Mutating a nanobody against a GNAT family N-acetyltransferase

An aspartate stands out from a helix of this GNAT family N-acetyltransferase from Pseudomonadota, a negative charge among small and hydrophobic side chains. That helix and the acidic loops nearby formed the site for a 116-residue nanobody.

Target sequence: MSSDRAHPSAASPLPLSPDGRGKGPPAEGSGKGEGDAIHYRDTTPADLPAIDALFRDSFVATFGHLYRPADLAAFLGKFTPEAWAEEFATPGVAIRIAEDAEGLLGYCKIGPVTLPVEPGPPAIELRQLYLDARGKGSGAAQALIDWAVETARAQAAERIVLSVYVDNHRAKRFYARLGFREIGIYHFRVGDHLDEDRLMSLDL

Starting nanobody: EVQLVESGGGLVQAGGSLRLFCAASGFTVSRYYMAWLRQAPGKRREWVALILKLGYTFYADSVKDRFTISRDNAKNTVSLQMNSLKPEDTAIYFCARLGTSSRYLWGQGTQVTVSS

This is the structural model for those sequences.
């Protein structure tokens, strides 16, 4: 379960924080043997189609029931291959993936702050954190967040900020356990539907 | 042993319909993100339709409301129903299993030609 909402970046890198029903650390990971090892690496452009598919699958599984089909279609239609490539090429944007022998288990995307947080110490935005069902309970969510923290510190950031859907209680508990605290409200649009998200911040 | 084999292509008049099939072996289609792509002469390969593990579907704007991707788990196949065909739909159509860069899988494709 991912803790986040993805934001389209077709015209600009507008923020989509992890707002999904992501991690709470959920159920069992993978089996044993050759496919047990989880590998973490930086994303390349060739990875973006699989990342997009995982995003769509996780978003629909977590939030699809909240929206009219037209609103969901309008929202997801902004995540074109060109939009992903443009965001990925933007300075300060980085994507880390978790994968095993069977494929992608999850990813984390960070970038420059676009959320309406108050001015303050330098910050990085956690834009997306999504896991496949096989990645839940595997330690992948924690490893991806550790990467985001390390990367933020390497960029001299003093905070990580995100937004999370108000009723995504599992994600809010996950981020709270990591030290994120709520700092405000953000309104997130899916087509004509307007959701309420909570802004959260982690001091580094 | 892991393969995708497309079939069902052919010549069809504009306004007509055609159904493509993709047979998968060596893996279960419902465990993966499956897609149809196409490549017209002299153009880049472009995505056409996507079906997610949970069965949700997405389409390129150029084919929306005319094409339907579906999956038959019992036969381990993915299909593409193409209606209201236009000459611009002429291309080699590929079935694909999406994956990170080294795990992408696609077949040899099937030719669709739409005559005006």
């Amino acid at each position: 379960m991912s803790s986040d909402r993805a934001h389209p970046s077709a015209a600009s890198p507008l923020p989509l924080s992890p707002d999904g029903r992501g991690k709470g650390p959920p159920a069992e990971g993978s089996g044993k043997g050759e496919g047990d090892a989880i590998h973490y690496r930086d994303t390349t452009p060739a990875d973006l189609p699989a990342i997009d598919a995982l995003f769509r699958d996780s978003f629909v599984a977590t939030f699809g029931h909240l929206y009219r089909p037209a609103d969901l279609a309008a929202f997801l239609g902004k995540f074109t291959p060109e939009a992903w490539a443009e965001e990925f090429a933007t300075p300060g944007v980085a994507i880390r993936i978790a994968e095993d022998a069977e494929g992608l288990l999850g990813y984390c995307k960070i970038g420059p702050v676009t959320l309406p947080v108050e001015p303050g110490p330098p910050a990085i935005e956690l834009r997306q954190l999504y896991l496949d069902a096989r990645g839940k309970g595997s330690g992948a969510a924690q490893a991806l967040i550790d990467w985001a923290v390390e990367t933020a510190r390497a960029q001299a950031a003093e905070r990580i900020v995100l937004s999370v859907y108000v009723d995504n209680h599992r994600a809010k508990r996950f981020y709270a356990r990591l030290g994120f605290r709520e700092i405000g409200i953000y309104h997130f649009r899916v087509g004509d539907h307007l959701d309420e998200d909570r802004l959260m911040s982690l001091d580094l | 042993e892991v393969q995708l084999v497309e079939s069902g292509g052919g010549l069809v008049q504009a306004g007509g319909s055609l159904r493509l099939f993709c047979a998968a072996s060596g893996f279960t289609v419902s465990r993966y993100y499956m897609a149809w792509l196409r490549q017209a002469p002299g153009k880049r390969r472009e995505w056409v339709a996507l079906i997610l593990k949970l069965g949700y579907t997405f389409y390129a704007d150029s084919v929306k409301d005319r094409f339907t991707i579906s999956r038959d788990n019992a036969k381990n196949t993915v299909s593409l129903q193409m209606n209201s065909l236009k000459p611009e739909d002429t291309a080699i159509y590929f079935c694909a299993r999406l994956g990170t860069s080294s795990r992408y899988l696609w077949g040899q494709g099937t030719q669709v030609t739409v005559s005006s």

All structures and effects described here came from computer predictions, and none was measured. Each round mutated the best design so far, called the template, which was replaced only when a variant ranked higher. Residues are numbered sequentially along each chain, with no antibody numbering scheme, and mutations always refer to the nanobody.

Round 1. Mutating tyrosine 33 to alanine in CDR1 was predicted to destabilize the complex severely. The tyrosine had lain against the target's Ala53, Leu54 and Asp57 and hydrogen-bonded to that aspartate. With only a methyl group left, no reliable binding position emerged, suggesting that the large ring helped seat the nanobody on the helix.

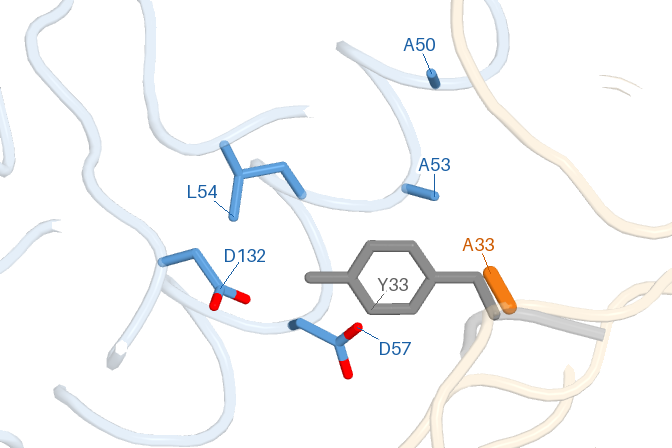
Tyrosine 33 to alanine near target Ala53, Leu54 and Asp57, with the old side chain in gray, the new one in orange and target residues in blue. Only one of the repeated predictions is pictured each time, with dashes for its possible hydrogen bonds; the discussion ignores those that don't recur across predictions.

Round 2. With leucine 54 changed to valine in CDR2, predicted affinity rose. Leucine had touched the target's Ala61, whereas valine rested against Asp57 and formed a backbone hydrogen bond to it. The nanobody shifted, its Lys53 gaining a backbone hydrogen bond to Asp57 and its Arg31 a salt bridge with target Glu28. Closer engagement of Asp57 may explain the gain. This variant became the template.

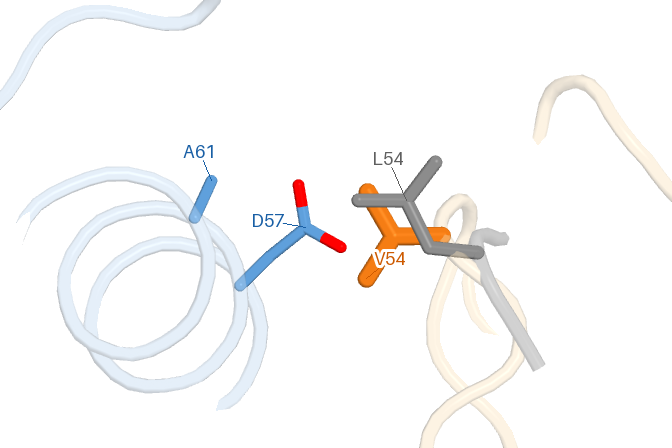
Leucine 54 to valine, with target Asp57 and Ala61.

Round 3. Changing leucine 98 to serine in CDR3 had a strongly negative predicted effect. Leucine had covered the target's Pro49, and the serine variant could not be placed with confidence. A small polar group is probably a poor partner for the nonpolar proline ring.

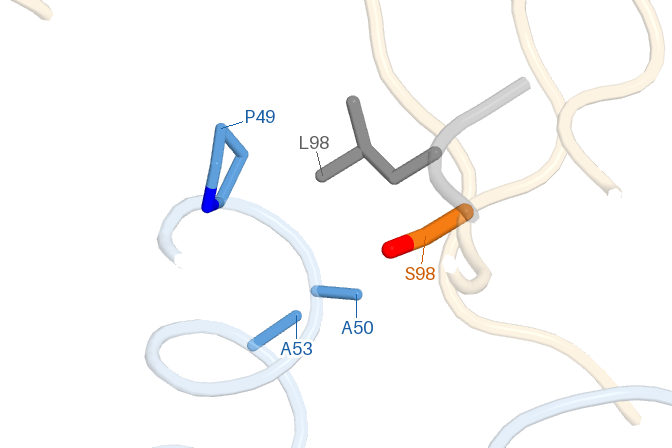
Leucine 98 to serine beside target Pro49, Ala50 and Ala53.

Round 4. The mutation of glycine 99 to methionine in CDR3 weakened the modelled interaction. Glycine had only grazed the target's Ala46 and Ala50, while methionine reached Glu102 and the nanobody moved. Its Tyr32 gained a hydrogen bond to target Glu102 and its Ser101 a contact with Ala46. However, the Arg31 salt bridge to target Glu28 disappeared, as did the packing of nanobody Trp47 and Thr100 on target Pro81 and Asp47, respectively. The losses apparently outweighed the gains.

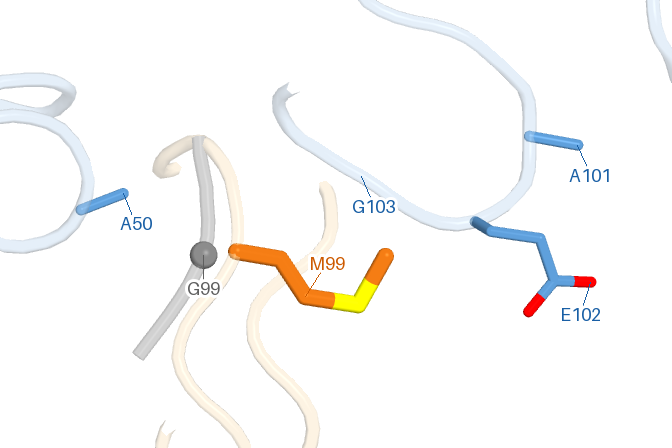
Glycine 99 to methionine, with target Ala50, Glu102 and Gly103.

Round 5. Swapping threonine 28 to valine in CDR1 left predicted affinity essentially unchanged. Threonine had made a backbone hydrogen bond to the target's Glu28, and valine found no lasting partner. The pose shifted, also breaking the salt bridge from nanobody Arg31 to that glutamate, which suggests that Glu28 contributed little. The template was retained.

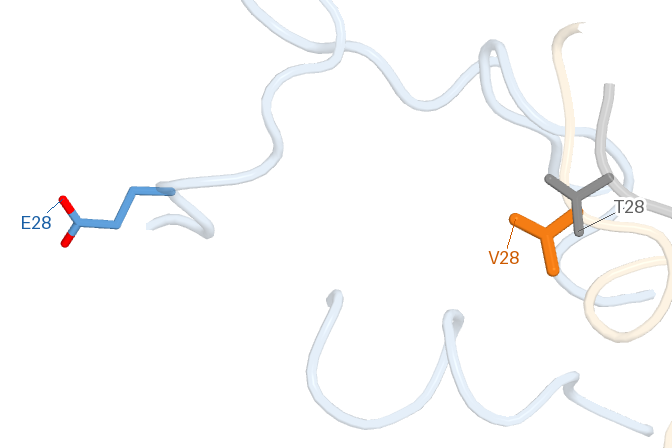
Threonine 28 to valine near target Glu28.

Round 6. Mutating tyrosine 104 to aspartate in CDR3 was predicted to stabilize the complex. Tyrosine had leaned on the target's Leu16 and Pro49, but aspartate made no persistent contact. As the nanobody moved, its Thr100 traded packing on target Asp47 for Glu99, its Ser101 met Ala46 and its Arg103 met Gly103. Its Arg31 lost the salt bridges to target Glu28 and Glu102. The benefit may have come from CDR3 resettling, though the contacts do not establish this. Asp104 joined the template.

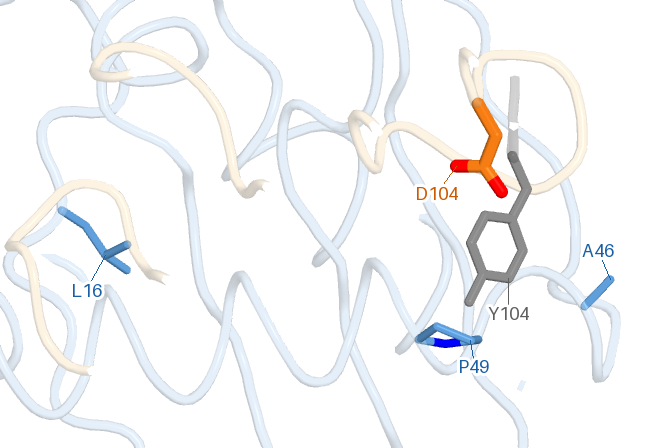
Tyrosine 104 to aspartate, with target Leu16, Ala46 and Pro49.

Round 7. On the updated template, glycine 99 to methionine again ranked lower. Glycine had lightly brushed the target's Ala50, Gly103 and Leu104, and methionine pressed against Glu102 and Gly103. Its neighbors paid a price: nanobody Thr100 left target Ile97, Ser101 lost a hydrogen bond to target Arg41, and Arg103 left target Gly103. The added bulk seemed to disturb the rest of the loop.

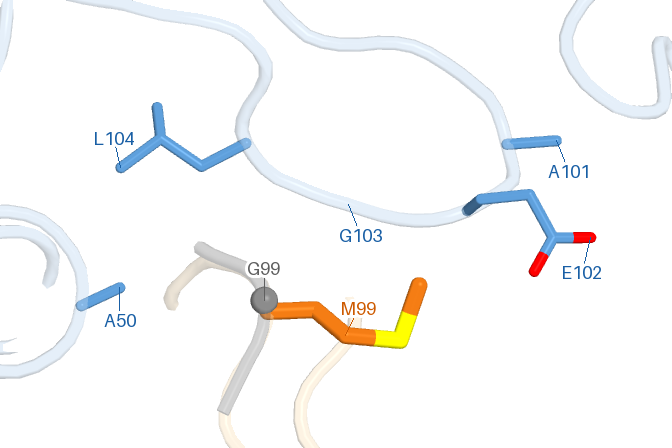
Glycine 99 to methionine beside target Glu102, Gly103 and Leu104.

Round 8. Three mutations came together: tyrosine 33 to phenylalanine, glycine 99 to glutamate and arginine 103 to lysine. Predicted affinity fell sharply. Phenylalanine kept the ring's packing but lacked the hydroxyl that, in this template, bonded to target Asp132. Glutamate made only glancing contacts and brought a negative charge near target Glu102. Lysine kept a hydrogen bond to the target's Asp100 backbone and gained a salt bridge with its Glu99, but gave up packing on its Ala101 and Gly103. Elsewhere, nanobody Ser101 lost its bond to target Arg41, while a like-charge approach between nanobody Lys53 and target Arg134 eased. No single mutation could be blamed.

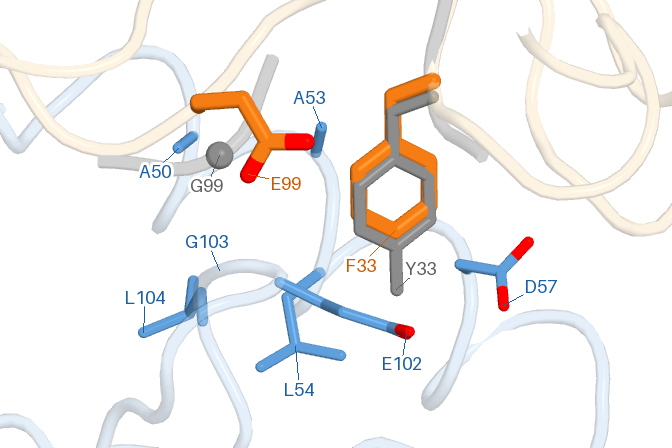
Tyrosine 33 to phenylalanine and glycine 99 to glutamate, with target Ala53, Leu54, Asp57 and Glu102.

Round 9. Changing leucine 52 to tryptophan in CDR2 made the modelled interaction much weaker. Leucine had fitted against Ala53, Arg56 and Asp57 on the target helix. The tryptophan variant had no dependable pose, plausibly because its rigid double ring was too large for that space.

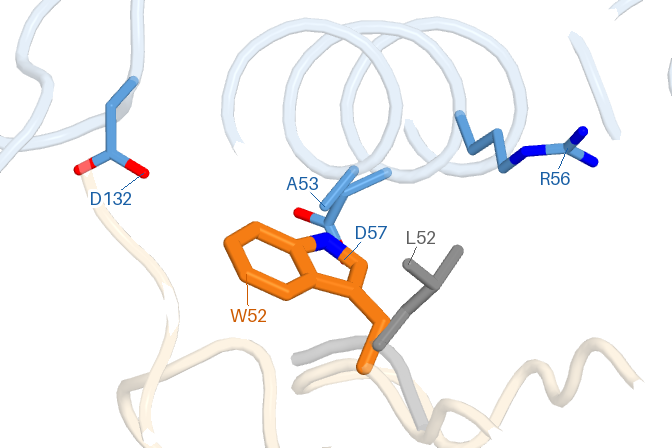
Leucine 52 to tryptophan, laid onto the template's pose, with target Ala53, Arg56 and Asp57.

Round 10. A variant combining tyrosine 33 to aspartate, tyrosine 56 to phenylalanine and glycine 99 to valine ranked far lower. Its placement was too uncertain to read contacts from. In the template, Tyr33 had sat by target Asp57 and Asp132, Tyr56 had covered target Val60, and Gly99 had scarcely met the target. An aspartate at position 33 could be repelled by those acids, but its effect was not isolated.

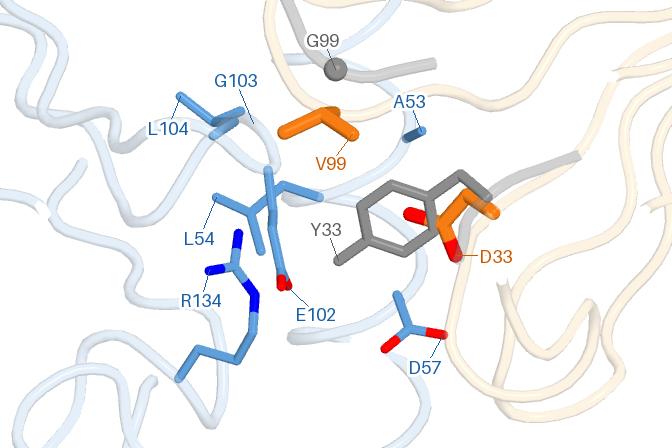
Tyrosine 33 to aspartate and glycine 99 to valine, laid onto the template's pose, with target Asp57, Glu102 and Gly103.

Round 11. For threonine 100 to asparagine in CDR3, the predicted effect was strongly negative. Threonine had hydrogen-bonded to the target's Glu99 while packing against it, Ile97 and Leu104. Asparagine can also donate hydrogen bonds, yet it yielded no convincing pose. This partly hydrophobic spot may need threonine's compact shape and methyl group.

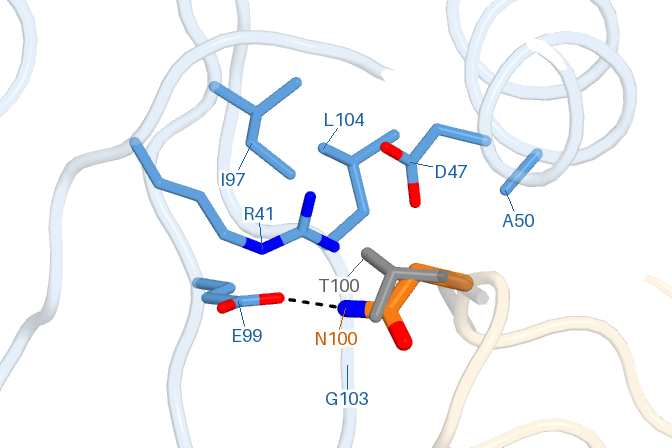
Threonine 100 to asparagine among target Ile97, Glu99 and Leu104.

Round 12. Together, arginine 31 to lysine, phenylalanine 58 to glycine and glycine 99 to phenylalanine were predicted to destabilize the complex greatly. No trustworthy arrangement was found. Nanobody Arg31 had no regular partner by then, but Phe58 had covered target Arg56 and Leu76. Removing that ring could have hurt, as could adding one where Gly99 had skimmed the surface, and the round could not separate these causes.

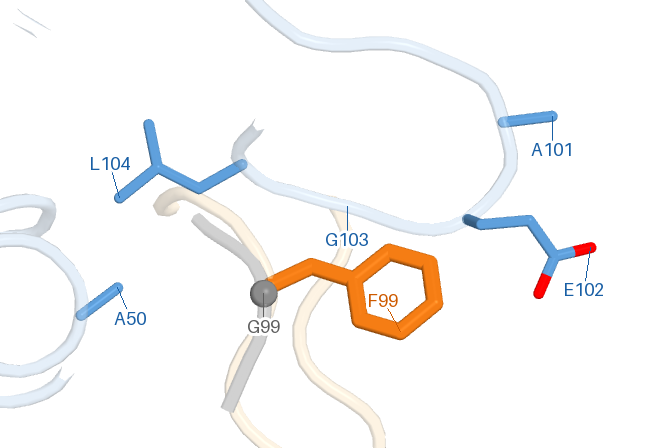
Glycine 99 to phenylalanine, with target Ala50, Glu102, Gly103 and Leu104.

Round 13. With leucine 52 to isoleucine, valine 54 to methionine and glycine 99 to methionine combined, the modelled interaction got stronger. Isoleucine stayed on target Arg56 and Asp57 but released Ala53. Met54 preserved the backbone hydrogen bond to target Asp57, while its packing moved from that residue to Val60 and Ala61, a nonpolar patch suited to methionine. Met99 gained and cost the same contacts as in round 7. Since it had twice been unfavorable alone, the CDR2 pair probably supplied the benefit, although neither was tested separately. All three entered the template.

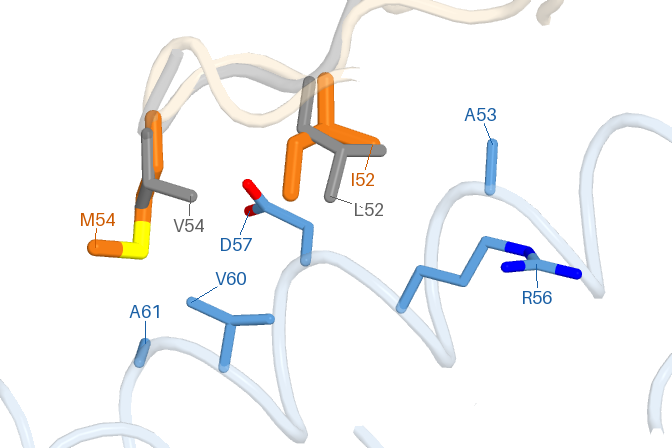
Leucine 52 to isoleucine and valine 54 to methionine along target Arg56, Asp57, Val60 and Ala61.

Round 14. Predicted affinity fell on mutating tyrosine 56 to arginine in CDR2. Both side chains touched the target's Val60, but with arginine, nanobody Lys53 lost its backbone hydrogen bond to target Asp57 and Met54 slipped off target Ala61. A flat ring may support this loop better than a flexible, charged chain.

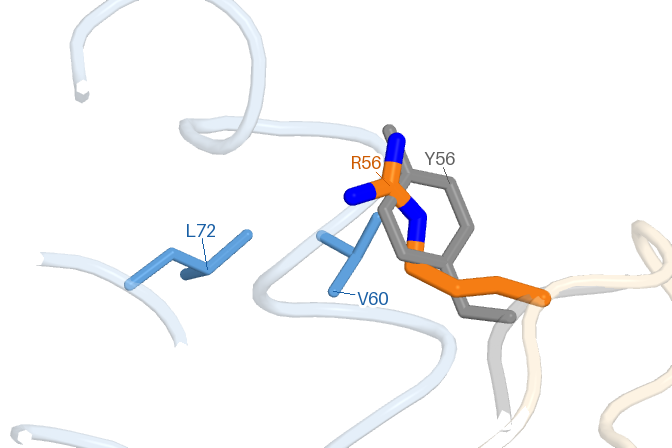
Tyrosine 56 to arginine near target Val60 and Leu72.

Round 15. Changing serine 101 to alanine in CDR3 had a roughly neutral predicted effect. Alanine kept the packing on target Ala46 and the backbone hydrogen bond to Asp47, losing only the side-chain bond to that aspartate. The hydroxyl therefore appeared dispensable, though the template kept its serine.

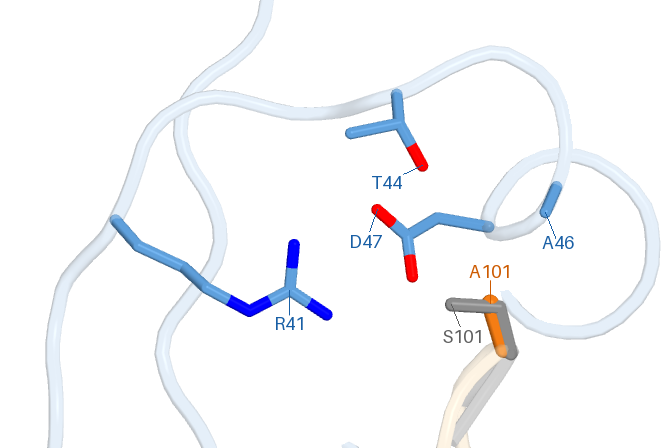
Serine 101 to alanine, with target Ala46 and Asp47.

Round 16. The variant carrying tyrosine 33 to isoleucine ranked far below the template. Tyrosine had spanned target Ala53, Leu54 and Asp57 and hydrogen-bonded to Asp132, whereas isoleucine gave no credible pose. Hydrophobicity alone seemed insufficient, and every variant lacking this tyrosine had fared badly.

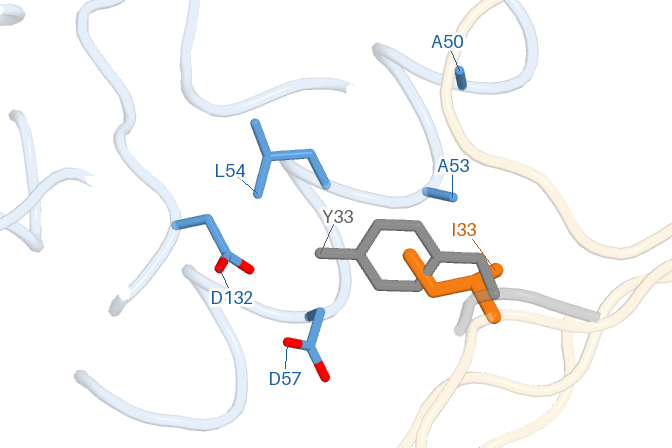
Tyrosine 33 to isoleucine, with target Ala53, Leu54, Asp57 and Asp132.

The best design overall came from round 13 and differed from the start by Ile52, Met54, Met99 and Asp104. It ranked far above the starting nanobody, and its interface was predicted with confidence.

Final nanobody: EVQLVESGGGLVQAGGSLRLFCAASGFTVSRYYMAWLRQAPGKRREWVALIIKMGYTFYADSVKDRFTISRDNAKNTVSLQMNSLKPEDTAIYFCARLMTSSRDLWGQGTQVTVSS

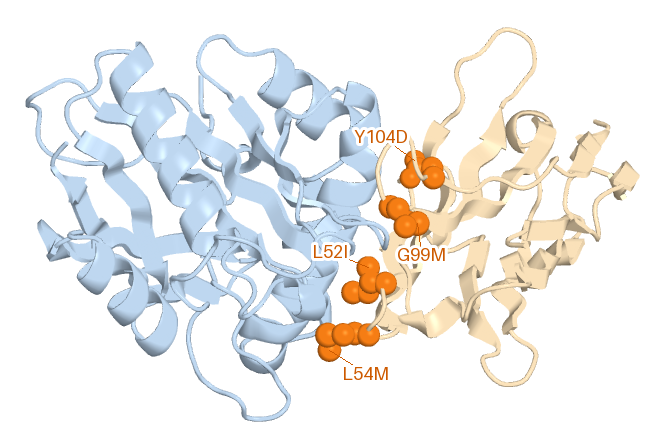
The final complex, with the target in pale blue, the nanobody in pale orange and the side chains that differ from the start as orange spheres.

The predictions favored a binder centered on the target helix around Asp57. Nanobody position 33 called for tyrosine, with its ring on the helix and its hydroxyl available to an aspartate. In CDR2, the preferred arrangement had a medium aliphatic residue at 52, backbone hydrogen bonds from 53 and 54 to target Asp57, and hydrophobic cover for target Val60 and Ala61. Tyrosine was favored over arginine at 56, and Phe58 covered target Arg56 and Leu76, though it was never changed alone.

In CDR3, the predictions favored leucine at 98 over the target's Pro49 and threonine at 100 against its Glu99 and Leu104. Serine or alanine served at 101, and aspartate outranked tyrosine at 104. Contacts with target Glu28 appeared expendable. The changes to avoid, by these predictions, were replacing Tyr33, putting a bulky ring at 52, making 98 small and polar, and trading Thr100 for asparagine. Enlarging position 99 also called for caution, since even the methionine in the best design lowered predicted affinity when introduced alone.